# Design review: a minibinder for a DUF4174 domain-containing protein

The target was a DUF4174 domain-containing protein from Gammaproteobacteria.

Target sequence: MKYAAILLACMMTVNFNAQAAEDELAGLQDLRWKYRVVLIFAREPYISNALQNLDDFKAEIEARDIAWFVLGESTLDTNYDGKLDDQLREALMDSYFTPMPAETAVRLIGKDGTVKSRSIDLDLEATFGLIDQMPMRRAEMRSGSDDPD

Starting binder: SIPSLEEFRERLKSMSLKEKISLIFEVLYQLEDRGQLWNDTFVEYMLVFLDHIEGPISDENFELMREKAKKIKNKQFREVLLMFIKQMKKAQ

Co-folded model of the target and the binder:
């Protein structure tokens, strides 16, 4: 359906933070309508487990425009290619993980910038299932060459 | 009040395009009043509306859409809708 693709493109091209192309990522606002976001708070050894899991599903993650961020107590790992503001980790902890979780915690954020899911375990197959039900994802699958499975 | 997505789908089946345009914009105005305009709820209703457009859109109906879009209060969202309508017309 061509009108759905036009709607998606218009939403991406009229970005609310147009000056951010050269700026460091300071929060998730500049990702809105471009990426879905998976935030994972963890402590070792679960950081390493999460990073391995994310690597195992790299193709599925890329197909769904997922930017992921693994937050340790003092660390931040991501697949995001751009520059990160030095305060990004603290900003994400303050916005999504306050009070600091005792265990692993996961947040799924849709392209609309709202939290869609909160869980205690990273389950990427379940995450992909939730994403595939979202209206932006359904429109992408109908409009693109990417066939869902 | 806003019809449920299923009620919205059902009502669209028996409407002219002019009536469909009026209904989607009533939904958008109510979503704006609730602070819910710029999220997945908006996208769901818009995609259903777009799925129910049959055949070419007249210049009169493009003008109606523009007039309704101009009543959206939020400047940024209004500009997105006006650009979308312009691109729909070009793609037709």
């Amino acid at each position: 359906m061509k009108y759905a693709a036009i709607l998606l493109a218009c939403m991406m091209t009229v970005n609310f933070n147009a000056q951010a192309a050269e700026d460091e990522l300071a929060g998730l606002q500049d990702l809105r309508w471009k990426y879905r976001v998976v935030l994972i708070f963890a402590r070792e050894p679960y950081i390493s487990n999460a990073l391995q899991n994310l690597d195992d599903f790299k193709a599925e993650i890329e197909a769904r425009d997922i930017a992921w961020f693994v937050l340790g107590e003092s660390t931040l790992d991501t697949n995001y290619d751009g520059k990160l503001d030095d305060q990004l980790r603290e900003a994400l902890m303050d916005s999504y993980f306050t009070p600091m979780p005792a265990e692993t915690a996961v947040r799924l954020i849709g392209k609309d910038g709202t939290v869609k899911s909160r869980s205690i375990d990273l389950d990427l197959e379940a995450t992909f299932g939730l994403i595939d039900q979202m209206p932006m994802r359904r429109a992408e699958m109908r409009s693109g060459s990417d066939d869902p499975d | 009040s806003i019809p449920s997505l299923e009620e919205f789908r059902e009502r669209l089946k028996s409407m002219s395009l002019k009536e469909k345009i009026s209904l989607i914009f009533e939904v958008l105005y109510q979503l704006e009043d609730r602070g819910q305009l710029w999220n997945d709820t908006f996208v769901e209703y818009m995609l259903v509306f777009l799925d129910h457009i049959e055949g070419p859109i007249s210049d009169e109906n493009f003008e109606l859409m523009r007039e309704k879009a101009k009543k959206i209060k939020n400047k940024q969202f209004r500009e997105v809708l006006l650009m979308f309508i312009k691109q729909m017309k070009k793609a037709q």

All structures and binding outcomes here were computed, and none was measured in an experiment.

## Helices 3 and 5 against the target's helices

The first variant made the binder mutations E44L and I57D, and predicted affinity declined steeply from that of the starting design, the initial reference. E44, in helix 3, had formed a salt bridge with target R138 and rested against P135, while loop residue I57 had contacted target Y3. The variant could not be placed reliably, perhaps because it both removed a charge pair and put a charge beside an aromatic ring.

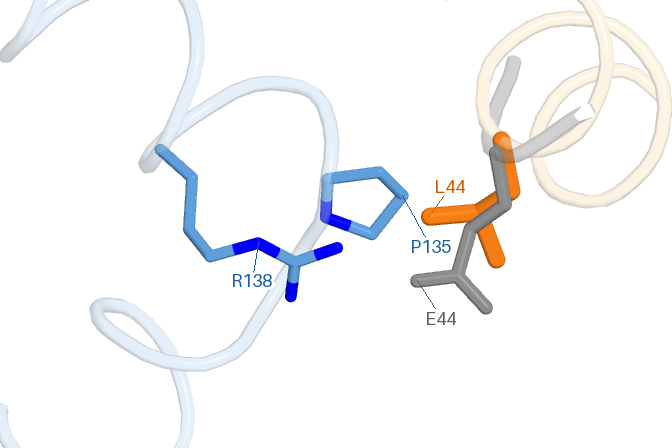
E44L overlaid on the reference pose near target P135 and R138, with the old side chain gray, the new one orange and target residues blue. Dashes in these pictures mark polar contacts in a single prediction; the discussion ignores those that don't recur across predictions.

With Q76L and F84I, both in helix 5, predicted binding improved. Q76 had grazed target N15 and F16, whereas L76 grazed V14. F84 had covered target I6, L7 and C10; I84 kept only C10, but binder F42 and L47 now reached target L7. The smaller side chain may have let helix 3 settle closer, though neither mutation was tested alone. This variant became the reference.

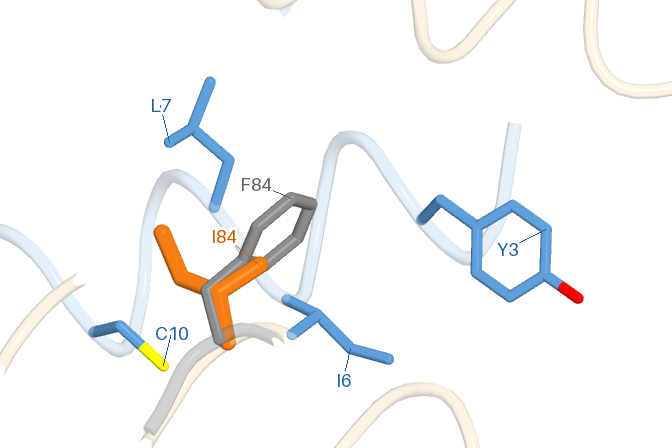
F84I beside target Y3, I6, L7 and C10.

The model suggested that D40A with L47E left affinity far lower than before. Binder D40 had made a salt bridge to target K116 and a backbone hydrogen bond to D112, and binder L47 had sat among target A4, L7, P135 and A139. No dependable complex emerged. Losing the bridge or burying a carboxylate in that nonpolar patch could each have been responsible.

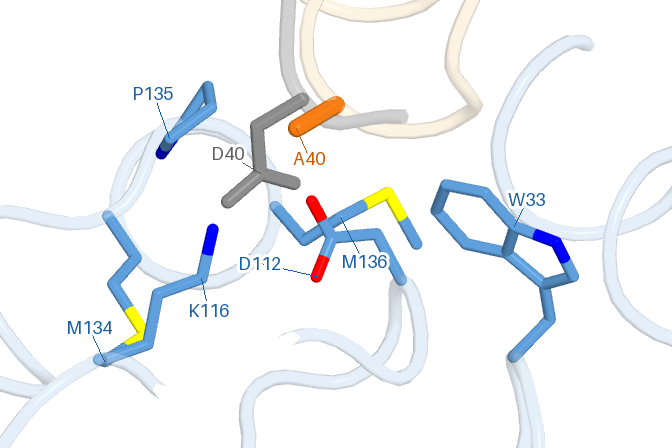
D40A overlaid on the reference pose near target W33, D112, K116 and P135.

The modelled interface for E44A with I84V was much worse than the reference's. Alanine could not pair with target R138, and valine offered target C10 less surface than isoleucine had. The binding mode was uncertain, so the new contacts could not be read.

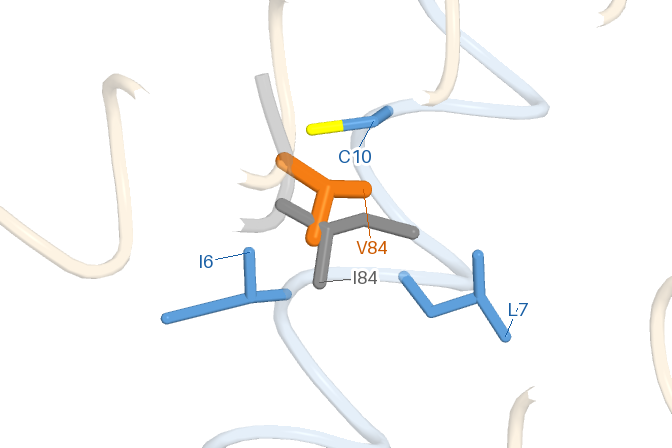
I84V beside target I6, L7 and C10.

The predicted consequence of V43I and E44P was greatly weakened binding. Binder V43 had fitted against target W33, P135 and M136, where isoleucine may have been too bulky. Proline removed the charge facing target R138 and probably distorted helix 3. The variant found no convincing position on the target.

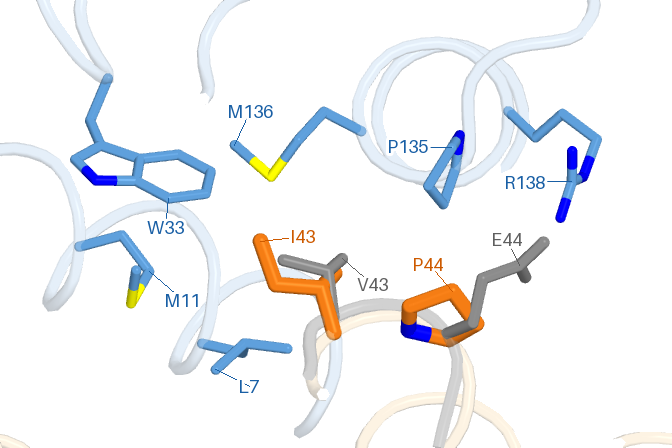
V43I and E44P overlaid on the reference pose near target W33, P135, M136 and R138.

## Along the target's N-terminal segment

I57W with Q87M brought a decline in predicted affinity. Binder M87 lay against target I6, as glutamine had, but W57 gave up the contact with target Y3 and found no stable replacement. That pointed to tryptophan fitting the loop poorly, without proving it.

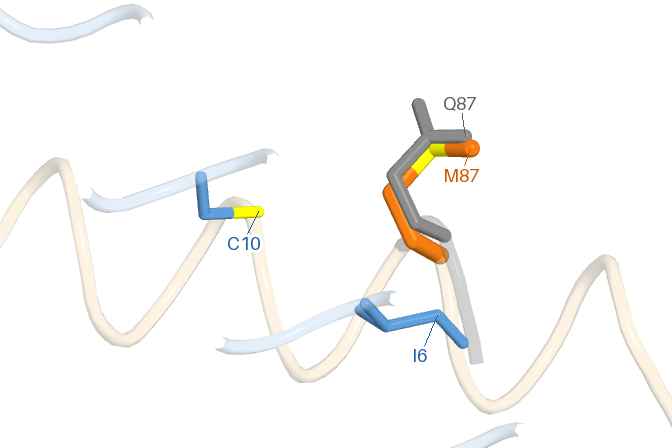
Q87M beside target I6 and C10.

With I57Y and L76Y, modelled binding deteriorated sharply. The aliphatic side chains had met target Y3 and, lightly, V14, whereas the two tyrosines yielded no trustworthy arrangement. Their larger, more polar rings may not have fitted, consistent with the setbacks that accompanied aspartate and tryptophan at binder position 57.

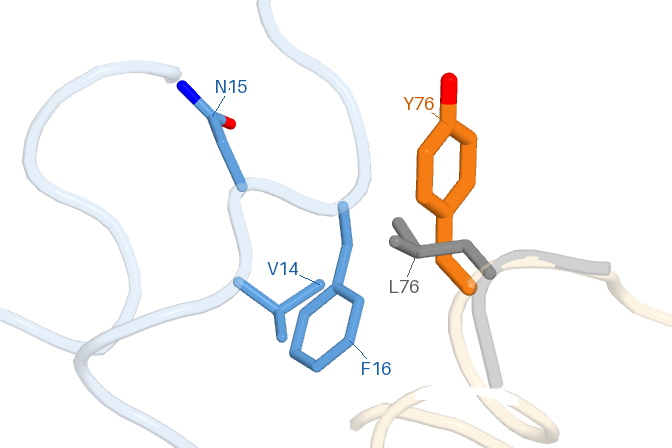
L76Y beside target V14, N15 and F16.

According to the model, E44N with I84L left affinity much lower. The reference contacts, binder E44 with target P135 and R138 and binder I84 with target C10, gave way to an unresolved complex. Asparagine can form hydrogen bonds but has no charge, so polarity alone may have been insufficient opposite the arginine. Leucine's share was unknown.

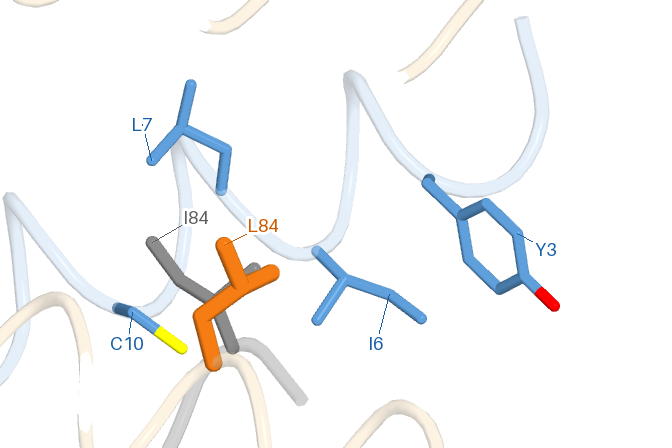
I84L beside target Y3, I6, L7 and C10.

The interface for L47I with I84V was predicted to be worse than the reference's. Binder I47 kept target A139 but lost A4, L7 and P135, and binder F42 also lost target L7. V84 touched both target L7 and C10. Branching next to the backbone seemed to deny position 47 leucine's reach. Since a defined complex survived with I84V here, E44A looked the likelier cause of their earlier joint collapse.

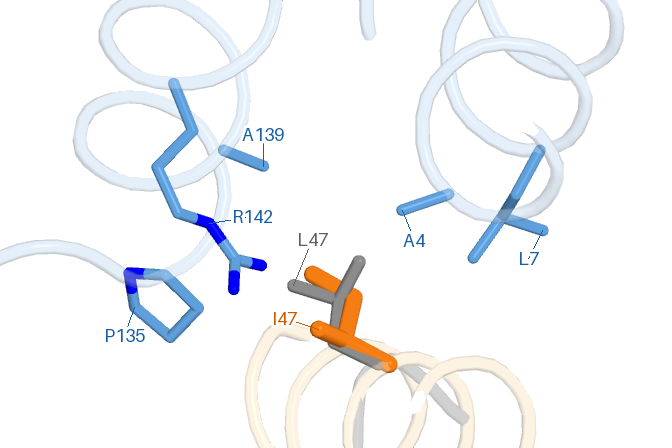
L47I among target A4, L7, P135, A139 and R142.

M83K and A91Y together roughly preserved predicted binding. Binder K83 retained methionine's contact with target C10 and added a hydrogen bond to T13, as lysine's long stem and polar tip allow. Y91 kept alanine's backbone hydrogen bond to target K2, which needs no particular side chain. The added bond brought no evident benefit, and neither mutation was carried forward.

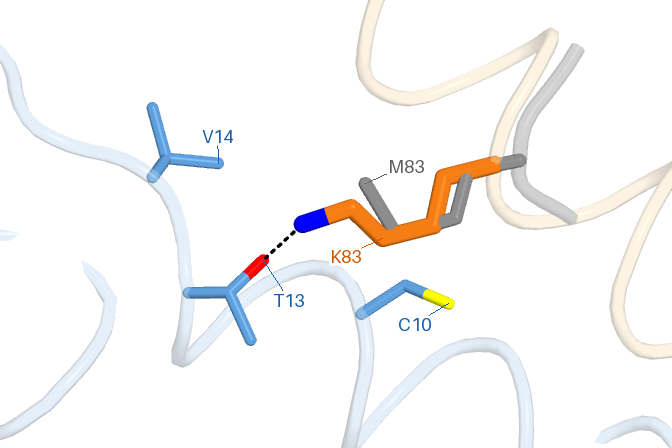
M83K beside target C10, T13 and V14.

## Helix 3, its preceding loop and the end of helix 5

For E44D with M88K, computed affinity fell far below the reference's. Aspartate kept the negative charge but may have been too short to reach target R138, while lysine put a charge where binder M88 had leaned on target Y3. There was no reliable structure to distinguish these explanations.

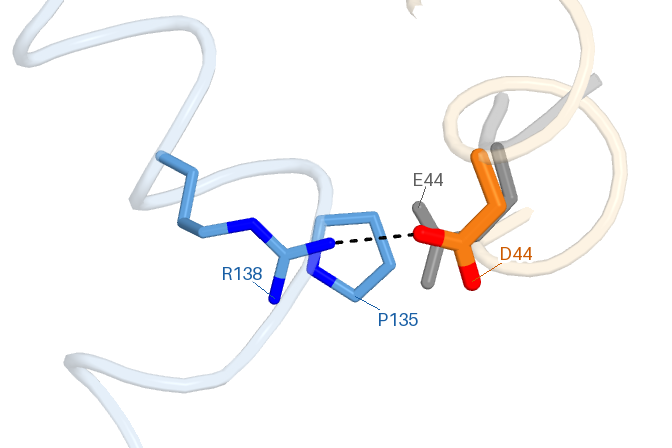
E44D beside target P135 and R138.

With W38T and L50I, predicted binding deteriorated severely. Binder W38, in the loop before helix 3, had packed against target M11 and W33 and made a backbone hydrogen bond to R32. Binder L50 had contacted target Y3 and L7. The variant's placement was unclear, plausibly because threonine could not replace the broad surface of an indole.

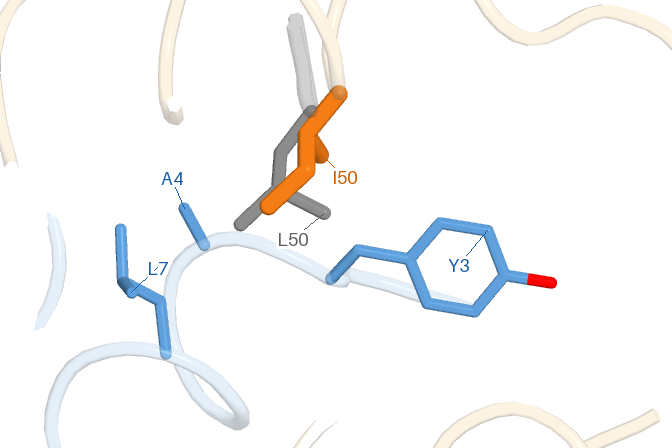
L50I beside target Y3, A4 and L7.

The model indicated that E44F with Q87N left affinity far lower. Phenylalanine could not reproduce the salt bridge to target R138, and asparagine shortened a side chain that had reached target I6. As in every variant that replaced binder E44, no well-defined complex was obtained.

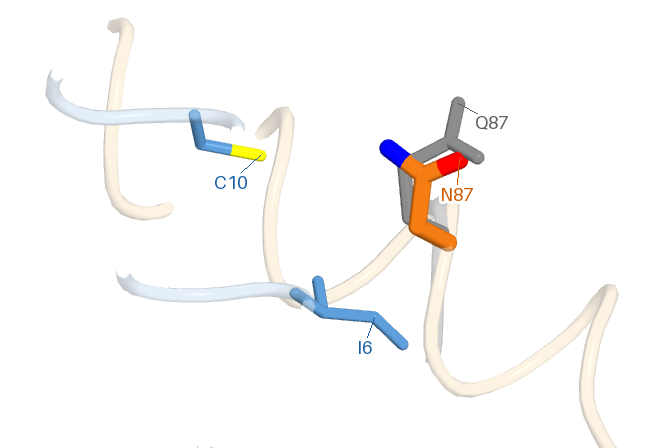
Q87N overlaid on the reference pose near target I6 and C10.

The modelled interface for D40E with L50I was much poorer than the reference's. Binder E40 kept aspartate's interactions with target D112, K116 and P135, and added packing on W33 and M136 and a hydrogen bond to the M136 backbone. I50 still met target Y3 and L7, which cast suspicion on W38T in the earlier pair. However, binder V43 and L47 both lost target P135, and binder F42 traded target L7 for W33. The longer acid may have gained its contacts by displacing helix 3.

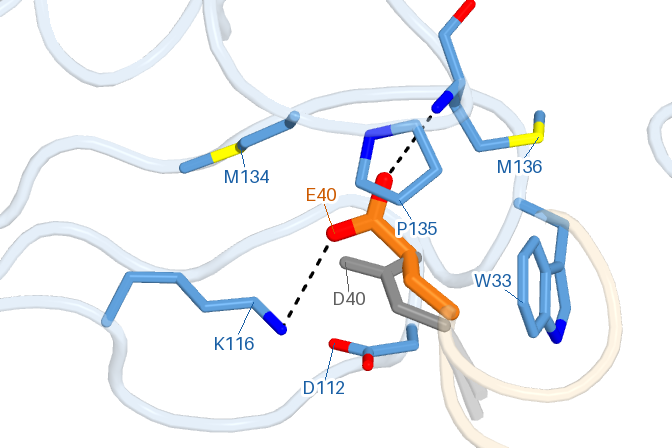
D40E among target W33, D112, K116, P135 and M136.

The predicted consequence of N39S and F42M was strengthened binding. Binder N39 had packed against target D112, whereas S39 only brushed D112 and W33. Binder M42 kept phenylalanine's contact with target M11 but not L7. These reduced contacts did not explain the gain, although a smaller loop residue and a more flexible side chain may have eased crowding. Both mutations entered the reference.

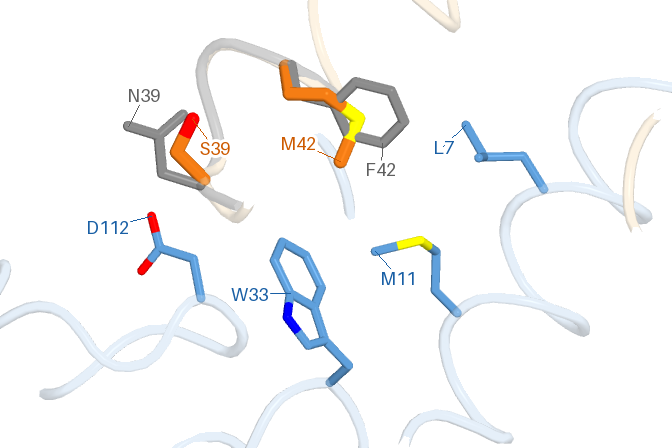
N39S and F42M near target L7, M11, W33 and D112.

D40H with V43W produced a large decline in expected affinity from this new reference. Histidine removed the acid paired with target K116, and tryptophan probably overfilled valine's place against target W33, P135 and M136. The model settled on no credible complex.

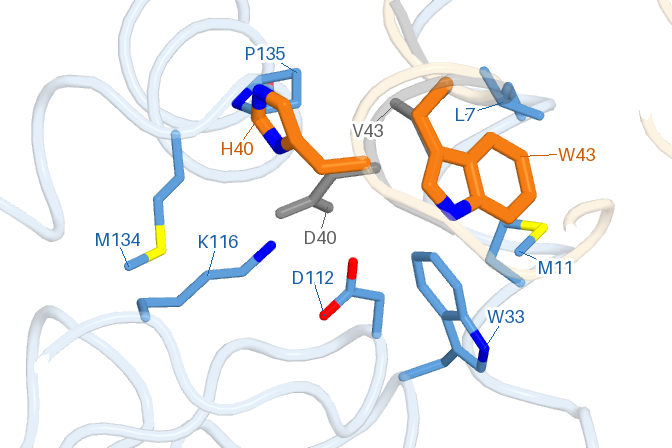
D40H and V43W overlaid on the reference pose near target W33, D112, K116 and P135.

## The whole interface

The best design carried N39S, F42M, Q76L and F84I. Its interface was modelled with confidence, and it was predicted to bind far better than the starting design.

Final binder: SIPSLEEFRERLKSMSLKEKISLIFEVLYQLEDRGQLWSDTMVEYMLVFLDHIEGPISDENFELMREKAKKIKNKLFREVLLMIIKQMKKAQ

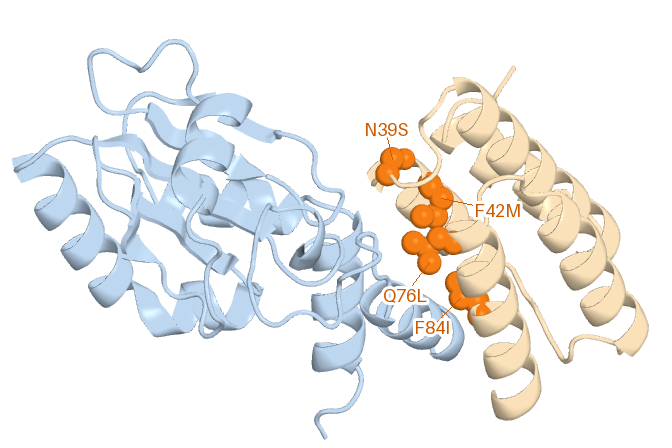
The final complex, with the target pale blue, the binder pale orange and side chains that differ from the start as orange spheres.

The predictions favored a binder whose helix 3 presented a closely fitted hydrophobic face: a compact valine at 43 against target W33, P135 and M136, leucine at 47 spanning target A4, L7, P135 and A139, and leucine at 50 on target Y3 and L7. Acids bordered this face, with binder D40, E44 and D51 paired to target K116, R138 and R142, respectively. D51 was never varied. At 40 and 44, length appeared to matter along with charge, although every mutation came with a partner and no single effect was isolated.

Around that core, the favored design placed the broad ring of W38 against target M11, V14, F16 and W33, followed by a small serine at 39 and a flexible methionine at 42. Aliphatic side chains lined the target's N-terminal segment: binder I53, I57 and M88 on target Y3, binder V80, M83 and I84 on target C10, and binder L76, now in fuller contact, on target V14 and F16. Binder positions 83 and 91 tolerated the changes tried.

The predictions argued against replacing binder D40 or E44, even with the other acid, and against enlarging V43, shrinking W38, putting a charge or a beta branch at 47, or putting an acid or aromatic ring at 57. Added contacts alone were a poor guide to predicted affinity, particularly when they came with a loss of packing on target L7 and P135.